# Fitting a minibinder to a TetR-type protein

One leucine on this target offers a binder two kinds of hold: a greasy side chain to rest against, and a backbone open to hydrogen bonding. It sits at the start of a helix in an HTH tetR-type domain-containing protein from Thermoprotei, paired here with a 69-residue minibinder.

The target sequence: MELRERVLNLVREYYREKGSPPSMRHIARVLKVSTRTLYRAFPGGISQIYEMAGVPVAARRRRVPESLAEFYALYRRYLSRKGCGESLGTLLRFIREVREFVRARLGQAAVERLEEKPLSTFNKIARVYLEVEGGEG

The starting binder: SIIPEEHAEELREIVARMPSRRDIRAFYRRVRDLAEGEARARGLSPREAARQVREIFREGERRKRRAAQ

Nothing here is measured; every structure and outcome is a prediction.

That leucine is target L88, part of a hydrophobic strip with target L91, L92 and I95. Charged target residues, including E86, R96 and E115, lie around it, and the binder meets this surface with its first two helices. Each candidate is made from, and compared with, the working design, meaning the best so far. Residues belong to the binder unless marked as the target's.

## Helix 1 and the far end of helix 2

The predicted effect of I14T on binding is about neutral. In helix 1, I14 rests against target I95, whereas the smaller, more polar threonine only grazes target I95 and R99. Other contacts shift in both directions: E38 gains packing on target L88, for instance, while L34 loses it on target L91. These shifts may offset one another. The working design keeps I14.

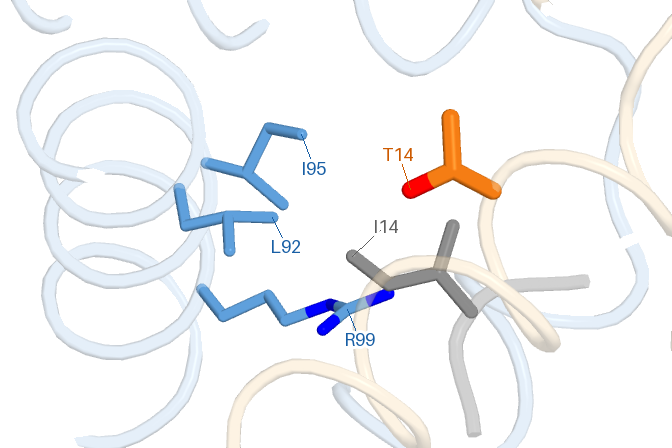
I14T beside target L92, I95 and R99, with the old side chain gray, the new one orange and target residues blue. These views use one predicted model apiece and draw its polar contacts as dashes; the text follows the consensus of the predictions, so the two can differ.

Variant R17D, modelled against the target, shows a large loss in affinity. R17, further along helix 1, forms a salt bridge with target E115. The aspartate candidate has no reliable bound structure, but a short acid facing another acid is a plausible cause. R17 stays.

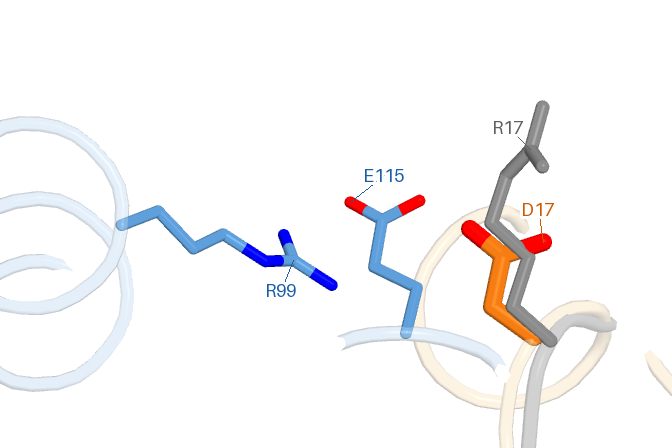
R17D laid onto the earlier design's pose, with target R99 and E115.

After E38P, predicted affinity is far lower, and the edit is dropped. E38 in helix 2 lies against target S87 and hydrogen bonds to the backbone of target L88. Proline cannot make that bond and tends to distort helices. Either could explain why this candidate cannot be placed with confidence.

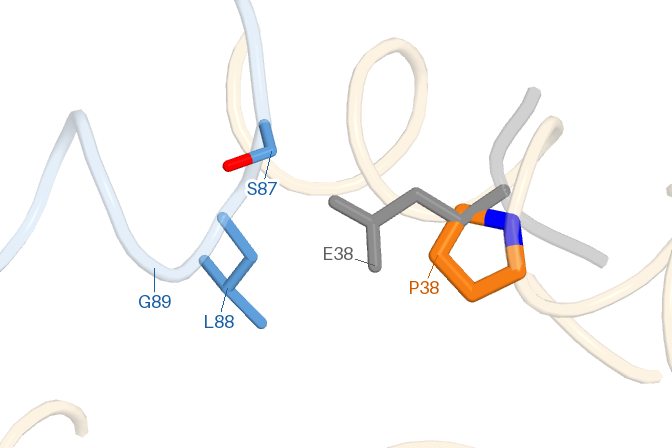
E38P superimposed on the earlier pose, with target S87, L88 and G89.

With H7Y, R17K and S45D together, modelled engagement of the target intensifies greatly. Where H7 touches only target L92, the larger tyrosine ring spreads from helix 1 over target L88, G89 and L92. K17 preserves the salt bridge to target E115, and loop position 45 makes no lasting contact before or after. Tyrosine is a tempting explanation, but no candidate isolates it. All three edits enter the working design.

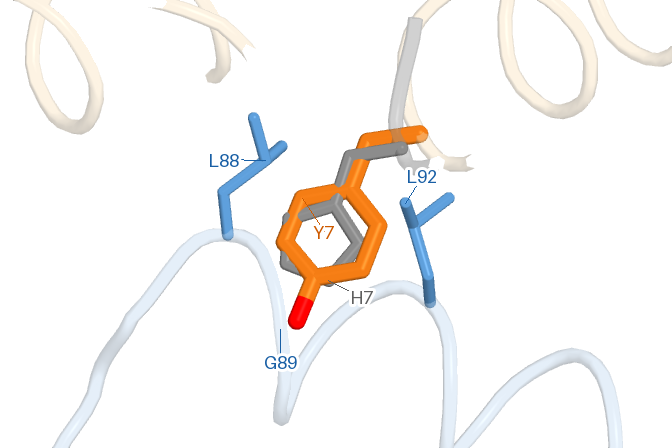
H7Y with target L88, G89 and L92.

## The leucine strip and its charged borders

With D33F installed, the design is expected to be an inferior binder. D33 in helix 2 forms a salt bridge with target R62, while phenylalanine finds no steady partner. The edit appears to give up a charge pair for nothing, so D33 remains.

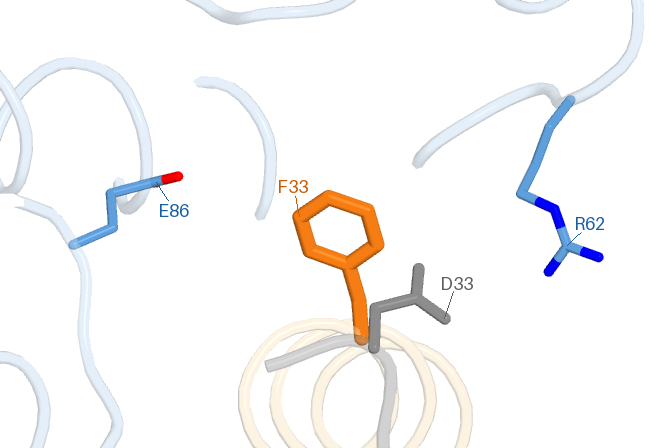
D33F with target R62 and E86.

Should Y7T, I14M and R32Q be made, recognition of the target is predicted to deteriorate sharply. Threonine keeps the contact with target L92 but loses target L88 and G89. M14 reaches target F71 as well as I95, and Q32 removes a positive charge in helix 2 near target R62. E13 also gains a salt bridge to target R99. Losing the ring may outweigh these apparent gains, though the edits cannot be judged separately. None is kept.

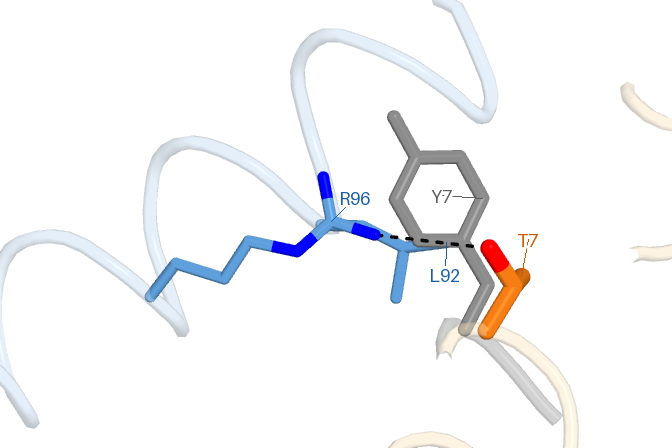
Y7T with target L92 and R96, the old binder laid onto the new pose.

The computed effect of E10Y on binding is strongly detrimental. E10 in helix 1 does two jobs, lying against target L92 and pairing its charge with target R96. Tyrosine is bulkier and uncharged, which may suit that spot poorly, but the candidate yields no dependable pose to check. E10 stays.

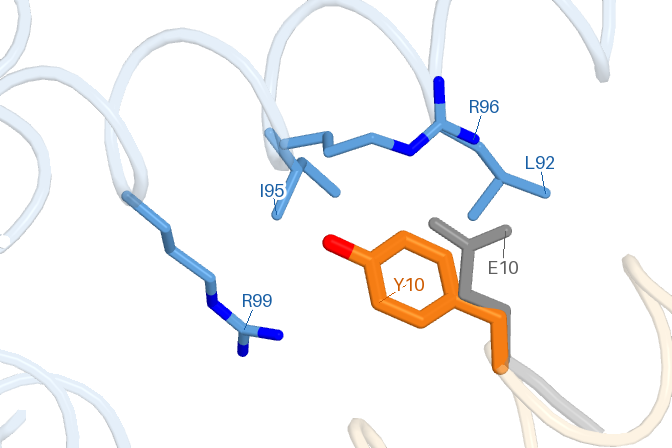
E10Y laid onto the earlier pose, with target L92, I95, R96 and R99.

## Helix 2 and the target's aromatic patch

Variant R30I, set against the target, brings a predicted gain in affinity. R30 touches target Y72 and forms a salt bridge with target E86. Isoleucine gives up the bridge and nestles among target L68, F71, Y72 and L91, a hydrophobic cluster that probably suits it better than it suits a charge. Elsewhere, loop residue P19 now meets target E116 and P118, and D23 hydrogen bonds to the backbone of target L119. R30I joins the working design.

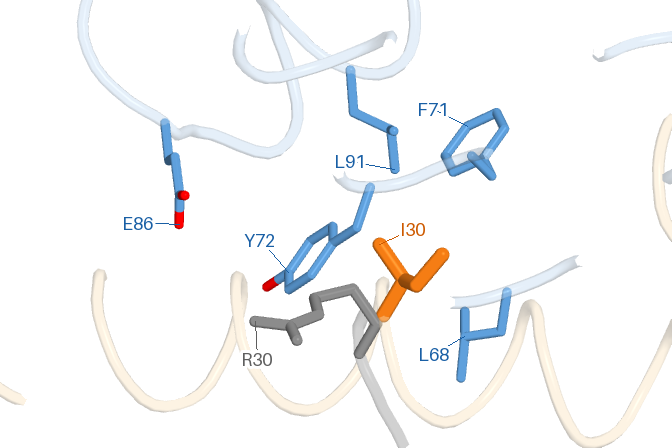
R30I with target L68, F71, Y72, E86 and L91.

After K17N, D23T and A26N, computed affinity is much lower. N17 loses the salt bridge to target E115. Early in helix 2, T23 loses the backbone bond to target L119, and N26 touches target P65 instead of L68. P19 and F27 also part from target P118 and L91, respectively. With so much lost at once, no single edit can take the blame, and all are discarded.

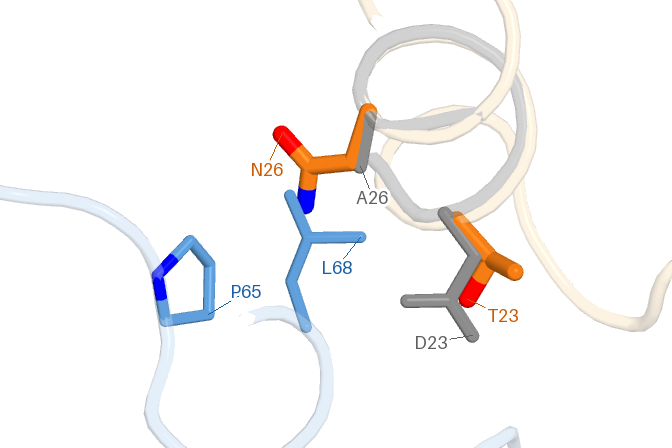
A26N and D23T with target P65 and L68, the old binder laid onto the new pose.

Modelled engagement by the G37A variant persists essentially unchanged. G37 in helix 2 has no stable target contact, and the added methyl group only brushes target E51. A new salt bridge between R40 and target E51 brings no clear benefit, so the working design keeps glycine.

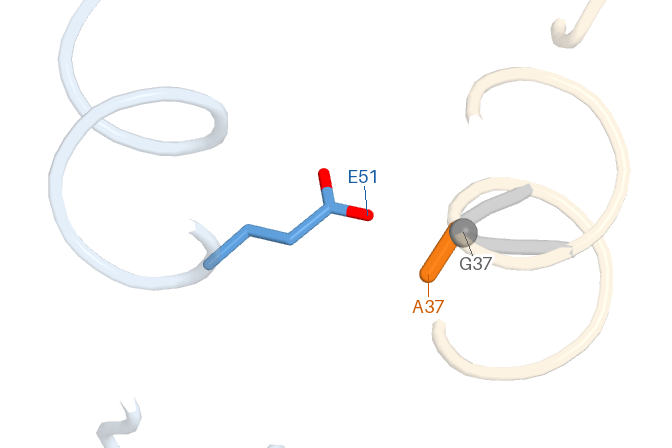
G37A with target E51, the old binder superimposed on the new pose.

## Around the backbone of target L88

With Y7I, E10W and E38D installed, the candidate is predicted to be a far inferior binder. The edits remove the ring lying over target L88, G89 and L92, take away the acid paired with target R96, and shorten the side chain that reaches the backbone of target L88. No trustworthy pose emerges to suggest which matters most. The working design stands.

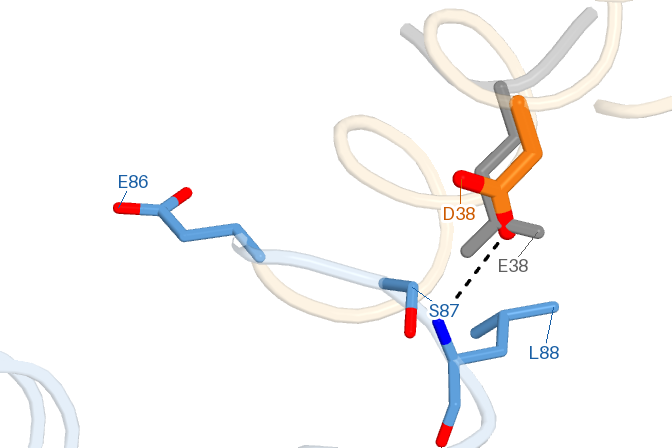
E38D with target E86, S87 and L88.

Should R29Q, L34M and E38R be made in helix 2, recognition is expected to deteriorate markedly. Position 29 goes from faint contact to none that lasts. M34 still lies on target S87, L88 and L91, trading target E86 for Y75. R38 merely skims target L88 and loses the backbone hydrogen bond. That loss is a reasonable suspect, since exposed backbone NH groups at the start of a helix generally favor an acid over a base. None of the edits is carried forward.

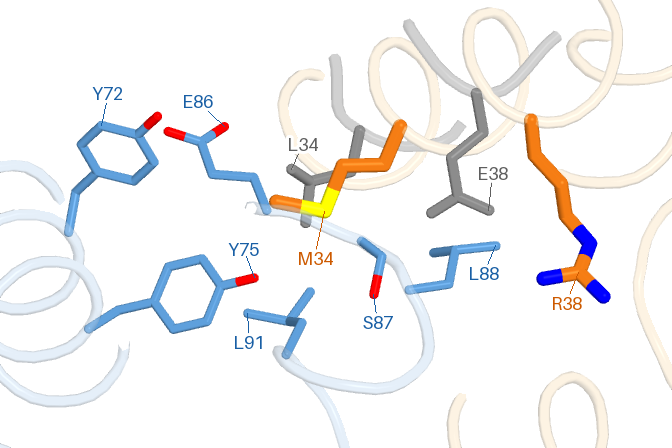
L34M and E38R with target Y72, Y75, E86, S87, L88 and L91.

## Across from target E115

The predicted effect of K17A on binding is detrimental. Alanine still touches target E115 but cannot form lysine's salt bridge, and P19 slips away from target P118. Contact alone seems not to be enough here, and K17 stays.

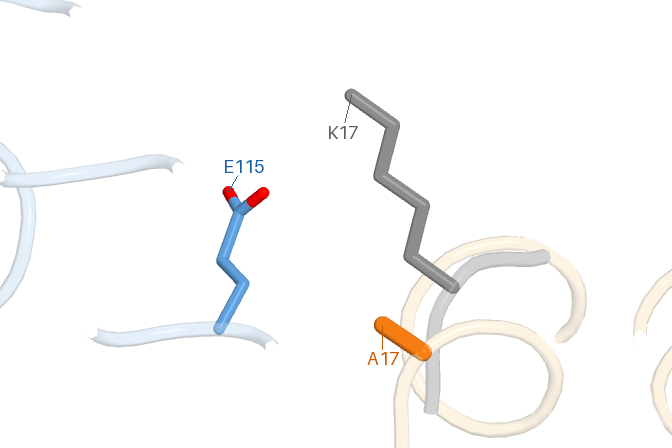
K17A with target E115.

Variant K17N, modelled on its own, shows a loss in affinity and is set aside. Neutral asparagine replaces the salt bridge with glancing contacts to target E115 and E116. Together with the aspartate and alanine results, this suggests that position 17 needs a long, positive side chain. The loss is smaller than when D23T and A26N come along, so that pair probably does additional harm.

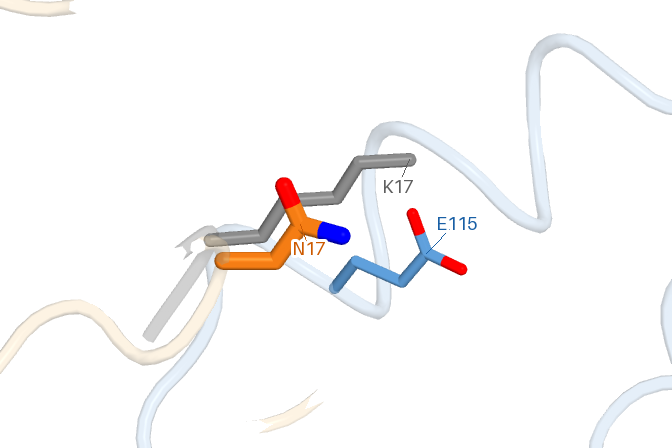
K17N with target E115.

## Along helix 2 and beside target L68

After R29F, predicted affinity is about the same. R29 only skirts target R63, V64 and L68, and phenylalanine settles against nothing. A hydrophobic ring presumably adds little without a surface to cover. The working design retains R29.

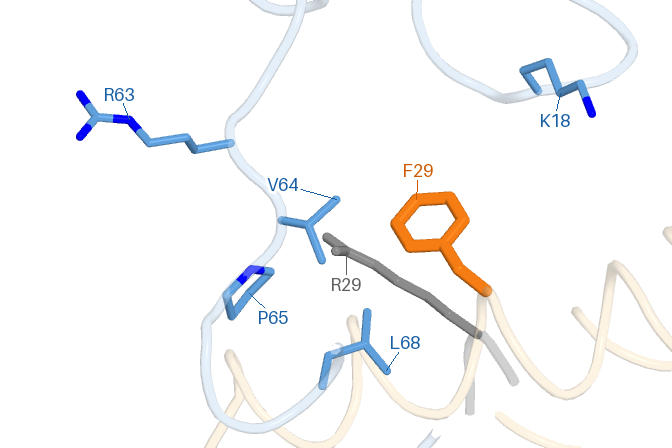
R29F with target K18, R63, V64, P65 and L68.

With E10N, D33Y and L34M, computed engagement wanes steeply. N10 lacks the charge that pairs E10 with target R96. D33 has no steady contact in the current working design, while L34 sits on target E86, S87, L88 and L91. The candidate's placement is too uncertain to reveal new contacts, so the missing charge is only one possible cause. The edits are dropped.

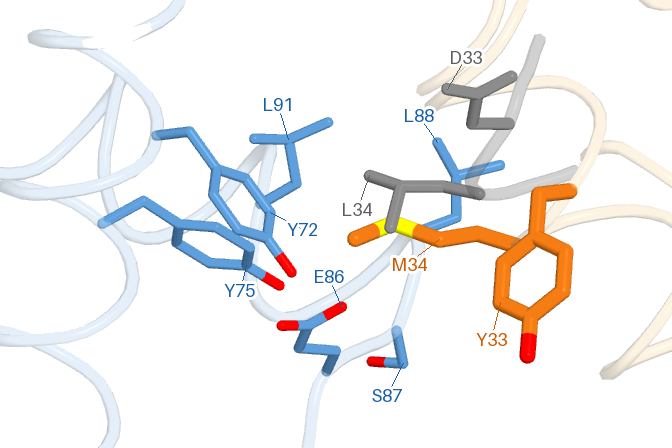
L34M and D33Y with target Y72, Y75, E86, S87, L88 and L91.

With E10D, A26L and A35V installed, the design is expected to prove a much poorer binder. D10 keeps its charge and still touches target L92, but the shorter acid no longer bridges to target R96. In helix 2, L26 spreads over target P65, L68 and L119, and V35 firms up a faint contact with target L88. Meanwhile I3 and V31 lose target L88, and F27 loses target L91. Lost reach or disruptive bulk could be responsible, and none of the edits is kept.

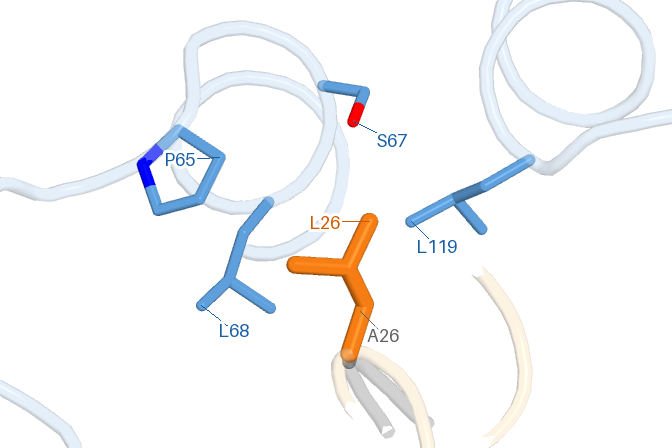
A26L with target P65, S67, L68 and L119.

Should A26G be made, recognition of the target is predicted to improve. Alanine rests on target L68, whereas glycine hardly reaches it, so the contacts do not explain the gain. Glycine usually costs helix stability, though here it might let the neighboring residues seat more comfortably. A26G enters the working design.

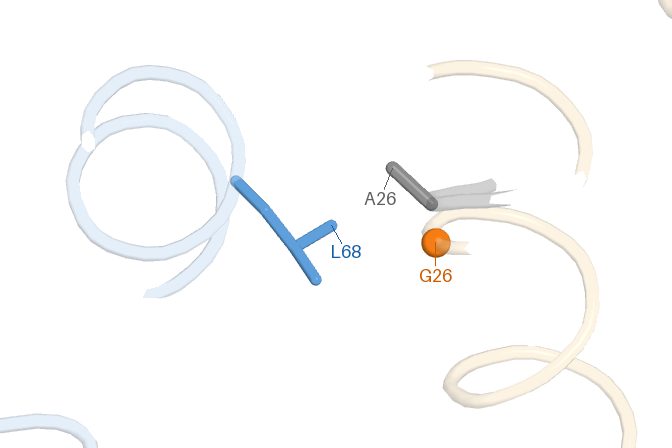
A26G with target L68.

## The whole interface

The best design overall carries H7Y, R17K, A26G, R30I and S45D. It is predicted to bind far better than the starting binder, and its interface is modelled with confidence.

Its sequence: SIIPEEYAEELREIVAKMPSRRDIRGFYRIVRDLAEGEARARGLDPREAARQVREIFREGERRKRRAAQ

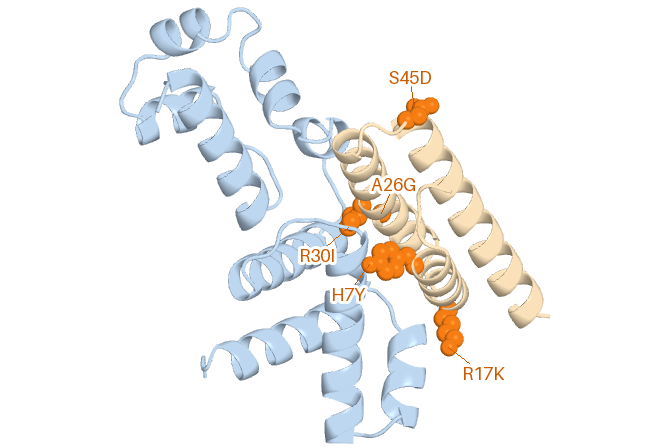
The final complex, with the target pale blue, the binder pale orange and side chains that differ from the start as orange spheres.

The predictions favor a hydrophobic center. That means an aromatic ring at position 7 over target L88, G89 and L92, although the evidence comes only from combined edits, and isoleucine at position 30 against target L68, F71 and L91. I3, L11, I14, F27, V31 and L34 complete the cover of the hydrophobic strip, with threonine tolerated at position 14.

Around that center, the predictions favor polar side chains with the charge and reach to meet their partners: glutamate at 10 for target R96, lysine or arginine at 17 for target E115, and glutamate at 38 for the backbone of target L88. D23, bonded to the backbone of target L119, also looks worth keeping, and position 26 does best as glycine.

They argue against neutral or acidic residues at 17, proline at 38 and aromatic replacements for E10 or D33. Less certainly, they discourage shortening either glutamate or enlarging position 26. Extra hydrophobic surface at the fringe, at positions 29 and 37, brings no clear predicted gain.